Side-chain substitutions in a minibinder against a DUF1367 family protein

The site on this DUF1367 family protein posed a problem of mixed chemistry. Aromatic and aliphatic side chains lay among charges of both signs and exposed backbone groups, so a helical binder had to cover nonpolar surface while accommodating its polar neighbors. All structures and binding outcomes described here were computed predictions, not experimental measurements.

Target sequence: MTKLVLTRSEEGKLCGLDAKAERAYAKFKAAVSKLMPGETLAFSYRLPRSPKHHAYFFKKLSVLLERQEVVRDMDKLREWLIVGAGFVDYYFGADGQMHAKPKSMAFDEMEETEFAELHRAVDEFLYTERAQAFLWPQLTPQQRWNCVESFMLEVQR

Starting binder, 67 residues in three helices: MSEQERLLAEARRLLREVYERKRRGEISYDEAVIEFVRIVAYFEIAGGDRINNRVLRKALREAIREL

The two are predicted to dock like this:
Amino acid sequence: MTKLVLTRSEEGKLCGLDAKAERAYAKFKAAVSKLMPGETLAFSYRLPRSPKHHAYFFKKLSVLLERQEVVRDMDKLREWLIVGAGFVDYYFGADGQMHAKPKSMAFDEMEETEFAELHRAVDEFLYTERAQAFLWPQLTPQQRWNCVESFMLEVQR
Amino acid sequence: MSEQERLLAEARRLLREVYERKRRGEISYDEAVIEFVRIVAYFEIAGGDRINNRVLRKALREAIREL
Repeated sequence: MTKLVLTRSEEGKLCGLDAKAERAYAKFKAAVSKLMPGETLAFSYRLPRSPKHHAYFFKKLSVLLERQEVVRDMDKLREWLIVGAGFVDYYFGADGQMHAKPKSMAFDEMEETEFAELHRAVDEFLYTERAQAFLWPQLTPQQRWNCVESFMLEVQR
Repeated sequence: MSEQERLLAEARRLLREVYERKRRGEISYDEAVIEFVRIVAYFEIAGGDRINNRVLRKALREAIREL
């Protein structure tokens, strides 16, 4: 089931947040236009995740991606951070072994309160020796801490 | 030392840390297994082509066996 995420264009028109959302919006509008007298269409809505908070988090990931070379792909870095921060779903694979996967950050699966908690946990994880040793294995502990502090300051700008 | 060797050594070091926490009574058997799986998962995610996942899963099985 596809969820509809709406925003307003620079011209003030209601539109989908991205290409997928535009398709969902078109389908919604078509469904509304087909209503016959006496028919109903039910829907619900949620308050949006903070766009500013969302953008800030992804700016942080972008800067981190540039500041280390162990994880070279944005999607992998994001997933690694989520798993490292403990936001994990465990399951048994077809091999009979336990596996872990990152929890979804999709707008339709994570609202602002949960997202804020995840962001806080990711920050905490980045300040751990474990995360720092992984990202900068060639550096000393002090150099690693300096990397994290410098990175966090840059992101705030 | 190759990047794979370094990553595997780091994974084994972290697994050993969890083992020691369990041995000291700081965490339970189930908690240690969960932590082992999480550690292996983020090496699997981050390592991509640079680490052999079969070797990672072997290390995981060995760590669980030693608990």

Each candidate was made by substitution in the current lead, initially the starting binder, and was compared with that lead.

The first candidate combined R50W and R57W. In a binder loop, R50 had hydrogen-bonded to the backbone of target V70, while R57 in helix 3 had bonded to target Q97 and the M98 backbone. The pair was expected to reduce affinity greatly and was discarded. No reliable binding arrangement emerged. Two rigid indoles may have been hard to accommodate, but their effects could not be separated.

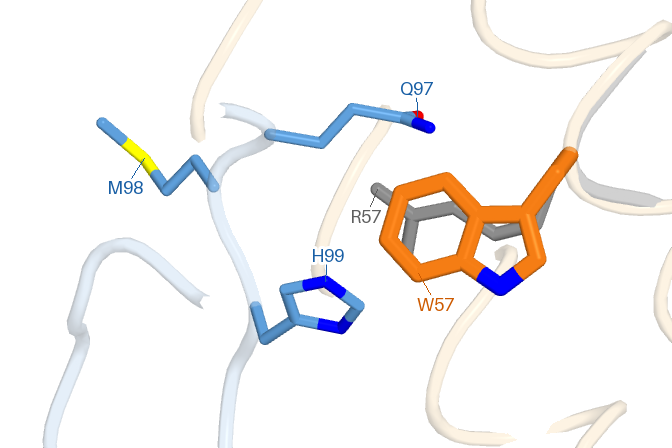
R57W laid onto the earlier design's pose near target Q97, M98 and H99, with the old side chain gray, the new one orange and target residues blue. Each close-up shows one of several predicted models, with close polar atoms joined by dashes; some don't hold up in repeat predictions, and the text doesn't count them.

A41Q lengthened a helix 2 residue that had rested against target A100. A large reduction in affinity was expected, and the substitution was dropped. The binder could not be placed with confidence, suggesting that a space suited to a methyl group had no room for glutamine.

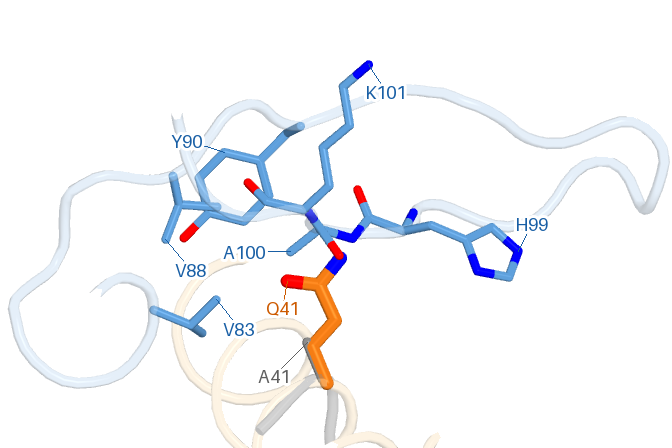
A41Q laid onto the earlier design's pose near target V83, V88, Y90 and A100.

L14F and Y42L came next. L14 in helix 1 had touched target R130, and Y42 in helix 2 had met target W80, V83, R130 and F134. Together they were expected to enhance affinity greatly, and the candidate became the current lead. F14 stayed against R130, while L42 contacted W80, V83 and F125 and formed a hydrogen bond from its own backbone to W80. Leucine may have seated better in this nonpolar patch, although neither substitution was tested alone.

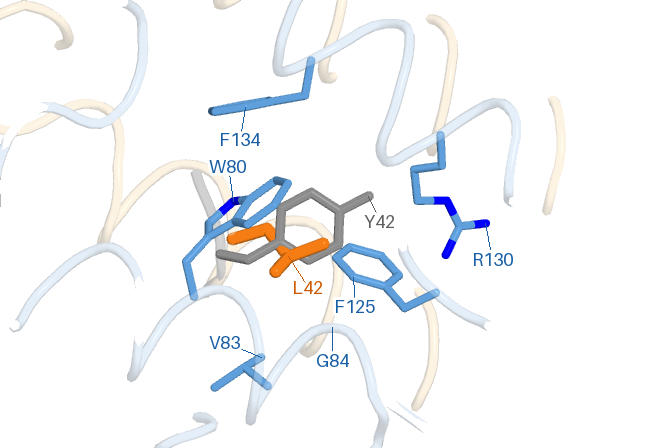
Y42L among target W80, V83, F125, R130 and F134.

E10S removed a helix 1 carboxylate that had grazed target A133, and I34K replaced a helix 2 residue lying against target Y90 and M98. This candidate was expected to enhance affinity and took over as the current lead. S10 made no persistent contact. K34 left M98 but lay along Y90 and bonded to it through the binder backbone. That bond or the loss of an acid may have helped, but the credit could not be assigned.

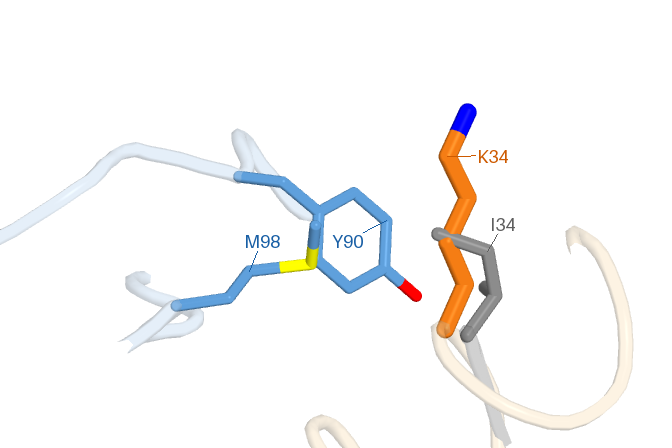
I34K beside target Y90 and M98.

K34L was paired with R57K. K34 had engaged target Y90, and R57 by then bonded to target Q97, H99 and the M98 backbone. Expected affinity was essentially unchanged, so the current lead stood. L34 touched Y90 and M98, K57 merely leaned on H99, and the salt bridge from binder R13 to target E129 disappeared. Added nonpolar contact may have offset the lost polar bonds, or those bonds may have contributed little.

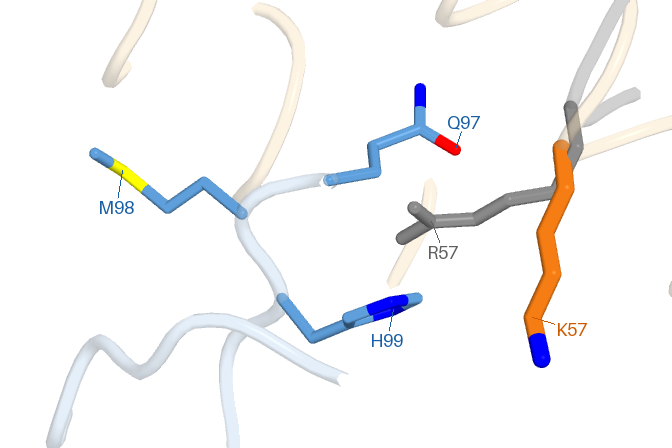
R57K beside target Q97, M98 and H99.

R50K and R61Q altered two binder arginines. R50 had bonded to the backbone of target V70, close to the similarly charged R72, and R61 in helix 3 had touched target Q97. The pair was expected to leave affinity about the same and was not kept. K50 only skimmed target E69 and V70, while Q61 still reached Q97. Neither guanidinium group appeared essential.

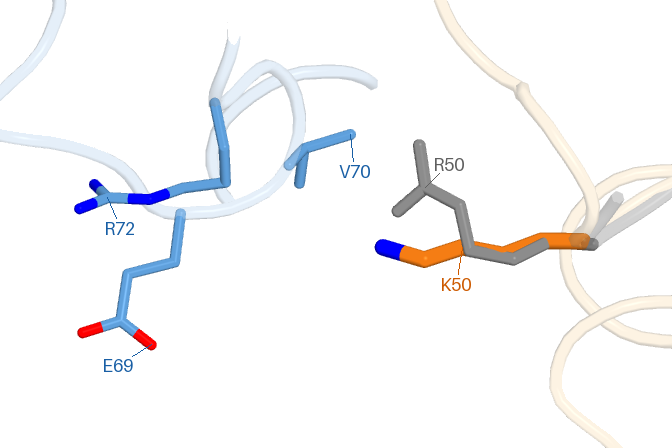
R50K near target E69, V70 and R72.

In the R13W and A46V candidate, the replaced residues had formed a salt bridge with target E129 and touched target F134, respectively. No appreciable change in affinity was expected, and neither substitution was retained. W13 gave up the bridge for a glancing contact with target A133, and V46 remained against F134. The extra bulk apparently found little useful surface to cover.

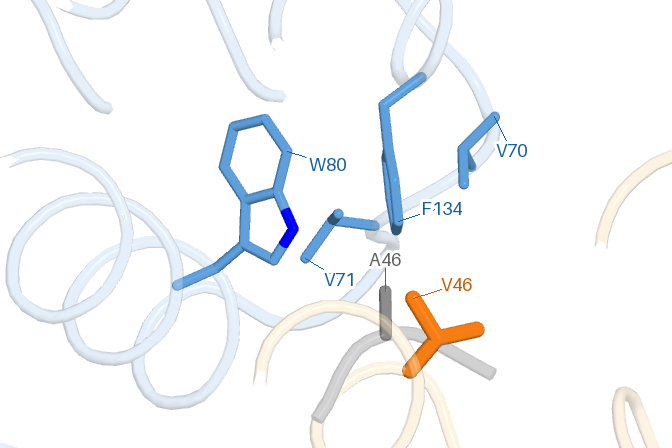
A46V near target V70, V71, W80 and F134.

A46G removed the methyl group that had met target F134 near the end of helix 2. It was expected to enhance affinity and was carried into a new current lead. G46 made only faint contacts with target V70, V71, W80 and F134, which did not explain the gain. Since valine had been tolerated, simple crowding seemed an incomplete answer, and glycine may instead have let the helix end adjust.

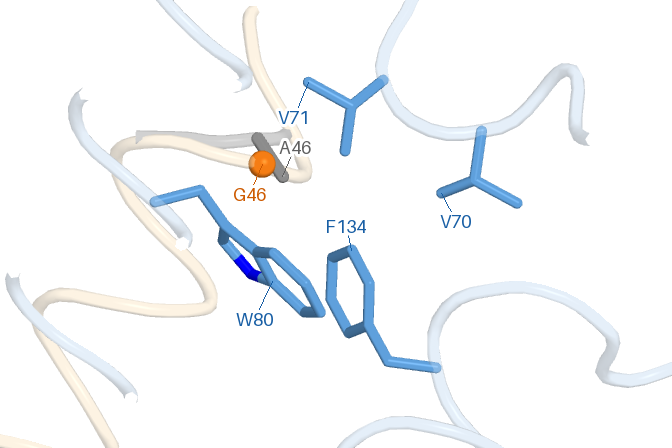
A46G near target V70, V71, W80 and F134.

F36M and F43Y both lay in helix 2, where F36 had made no lasting target contact and F43 had rested on target F134. With affinity expected to hold steady, the current lead was kept. M36 stayed clear of the target and Y43 preserved the F134 contact, suggesting that either ring could serve. Binder L7 also reached F134, and F14 reached target E129 and A133, without evident benefit.

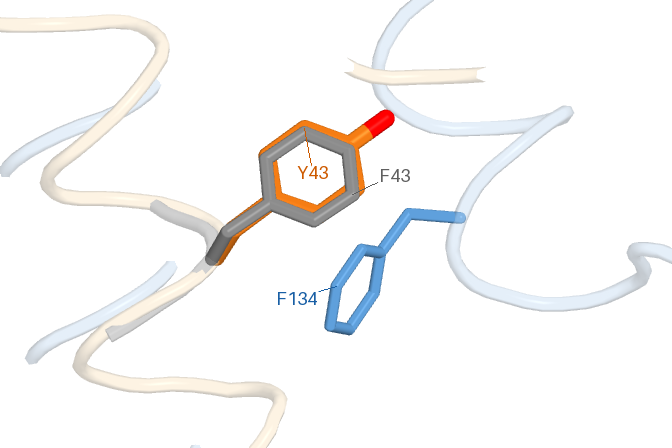
F43Y beside target F134.

R6D and F14D placed acids in helix 1, at positions that had contacted target P137 and R130, respectively. The combination was expected to reduce affinity and was set aside. D6 scarcely reached P137. D14 formed a salt bridge with R130, but the bridge from binder R13 to target E129 was lost. The new ion pair possibly failed to repay the loss of nonpolar surface and the cost of desolvating a carboxylate.

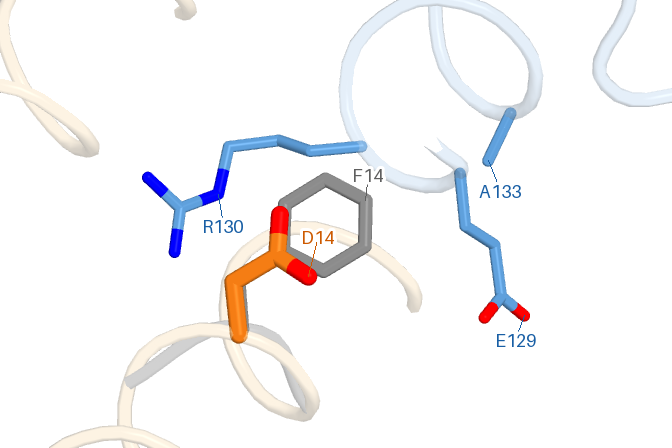
F14D near target E129, R130 and A133.

L42P changed the binder leucine that had nestled against target W80, V83, G84 and F125. Affinity was expected to fall sharply, and leucine was retained. P42 kept the backbone bond and touched W80 and V83, but no longer G84 or F125. Binder R38 also lost its hold on V83, and binder I45 left target K76. Proline, which lacks an amide hydrogen, probably distorted helix 2 and disturbed these neighbors.

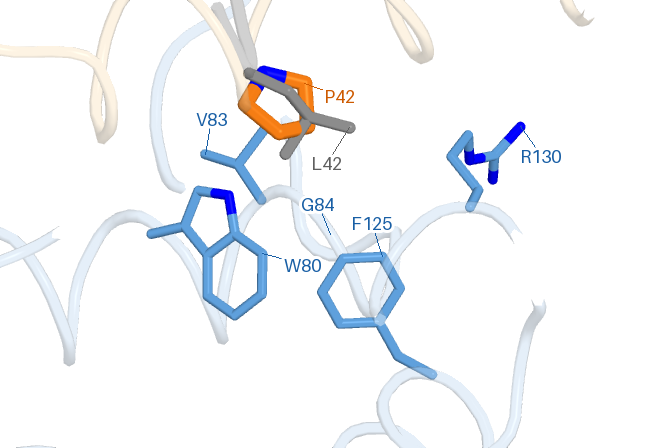
L42P among target W80, V83, G84 and F125.

E3M replaced a residue near the binder's N terminus that had lightly brushed target R72. Little difference in affinity was expected, and it was not adopted. M3 met target V70, and binder L7 reached target F134 and P137, while binder I45 and R57 lost packing against target K76 and H99, respectively. The gains and losses may have canceled.

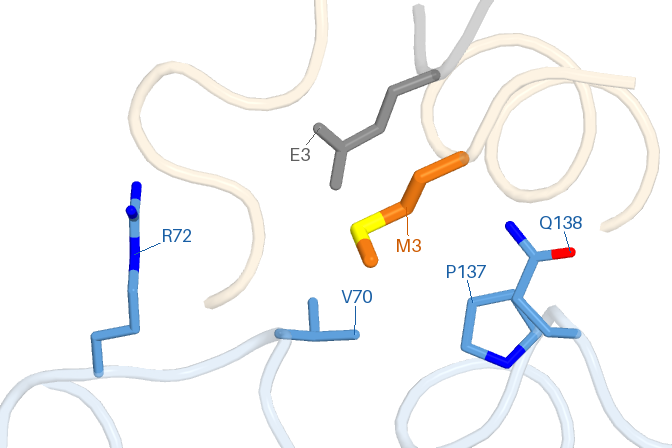
E3M near target V70, R72, P137 and Q138.

R16Q in helix 1 and E66Q in helix 3 neutralized residues that had no regular contact with the target. The candidate was expected to match the current lead in affinity and did not replace it. Both glutamines also stayed off the interface, and the unchanged net charge may have further limited any effect.

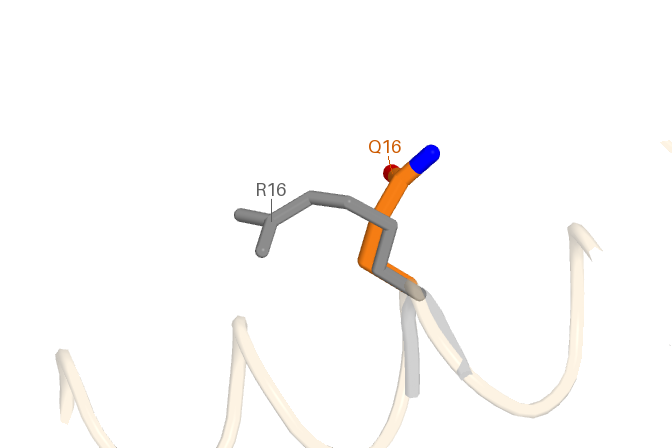
R16Q, with no target residue close enough to be drawn.

G47A and R50I followed. Binder G47 had just reached target F134, and R50 had bonded to the backbone of target V70. Expected affinity hardly moved, and both were left behind. A47 pressed against F134, I50 only grazed V70, and binder E3 gained a salt bridge with target R72. Those contacts, with relief of the repulsion between R50 and R72, may have balanced the lost bond.

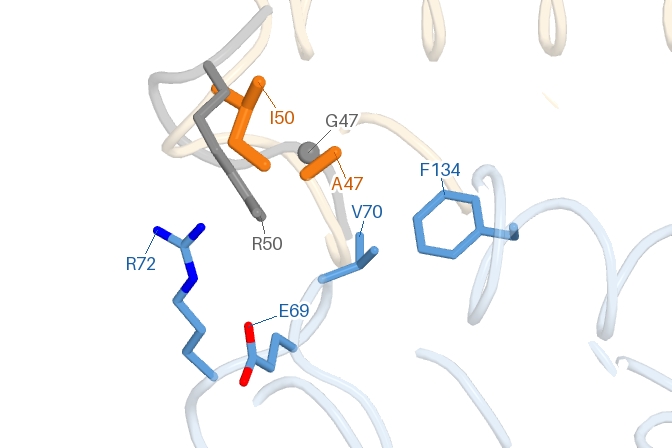
G47A and R50I near target E69, V70, R72 and F134.

E35A and A41G shortened two helix 2 residues. E35 had formed a salt bridge with target R130, and A41 had lightly touched target V83 and A100. The pair was expected to reduce affinity substantially and was rejected. Neither new residue maintained target contact, and binder R57 lost target Q97. The missing bridge, a helix loosened by a central glycine, or both could have been responsible.

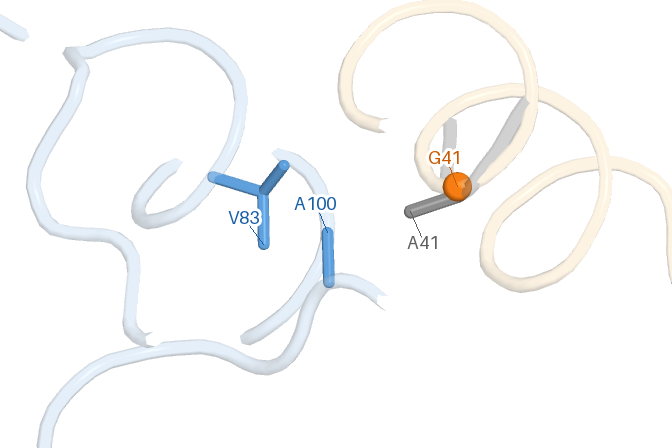
A41G near target V83 and A100.

L42I exchanged the leucine contacting target W80, V83, G84 and F125 for its isomer. The expected effect was a reduction in affinity, so the current lead remained. I42 kept the backbone bond and the other contacts but lost V83, against which binder R38 also ceased to pack. Branching next to the backbone probably suited this patch less well than the shape of leucine.

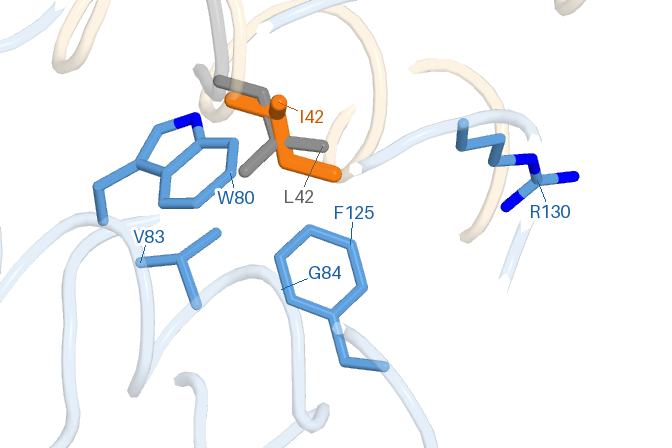
L42I among target W80, V83, G84 and F125.

R57Y replaced the arginine bonded to target Q97, H99 and the M98 backbone. Affinity was expected to remain comparable, and the substitution was not taken forward. Y57 lay against Q97 and H99 but bonded only to H99, while binder L60 gained contact with Q97. Ring packing may have compensated for the lost bonds, suggesting that a positive charge was not required here.

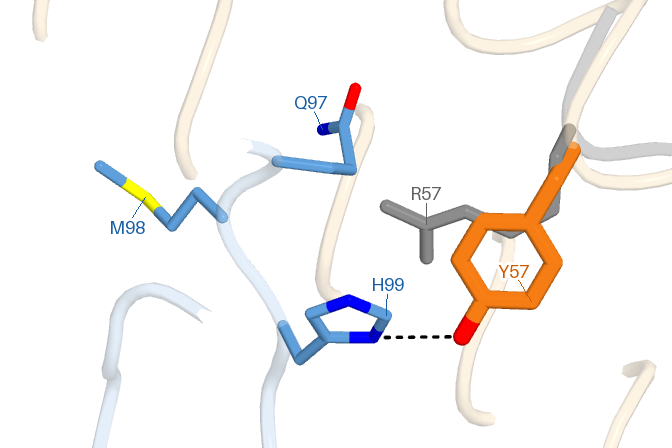
R57Y beside target Q97, M98 and H99.

The best design overall carried E10S, L14F, I34K, Y42L and A46G. It had a confidently modelled interface and was expected to have much higher affinity than the starting binder.

Final binder: MSEQERLLASARRFLREVYERKRRGEISYDEAVKEFVRIVALFEIGGGDRINNRVLRKALREAIREL

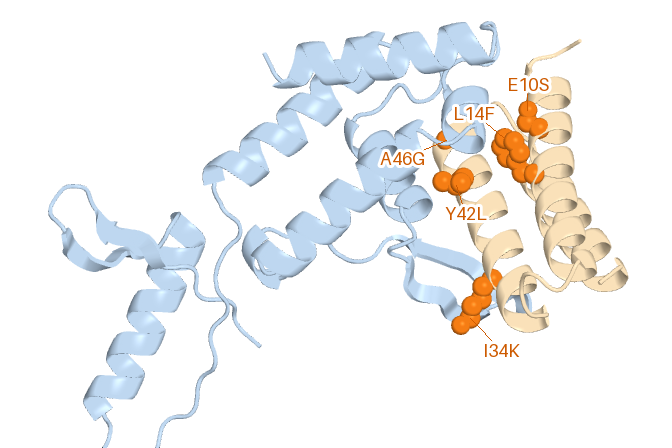
The final complex, with the target pale blue, the binder pale orange and side chains that differ from the start shown as orange spheres.

The predictions favored an interface carried by an intact helix 2. Binder position 42 called for leucine against target W80, V83, G84 and F125, position 41 for alanine near target A100, and position 46 for glycine. Position 43 accepted either aromatic residue tried against target F134. Binder V37 covered target Y90 and M98 through A100, I45 met target K76, E79 and W80, and R38 bonded to the target backbone at V83 and G84, although these residues were never varied.

On evidence from paired substitutions only, the predictions also favored F14 and E35 around target R130, and K34 beside target Y90 together with S10. Positions 13, 50 and 57 appeared more permissive, despite their polar bonds. The changes to avoid were proline or isoleucine at 42, glutamine at 41, and three combinations: tryptophans at 50 and 57, aspartates at 6 and 14, and loss of E35 with glycine at 41.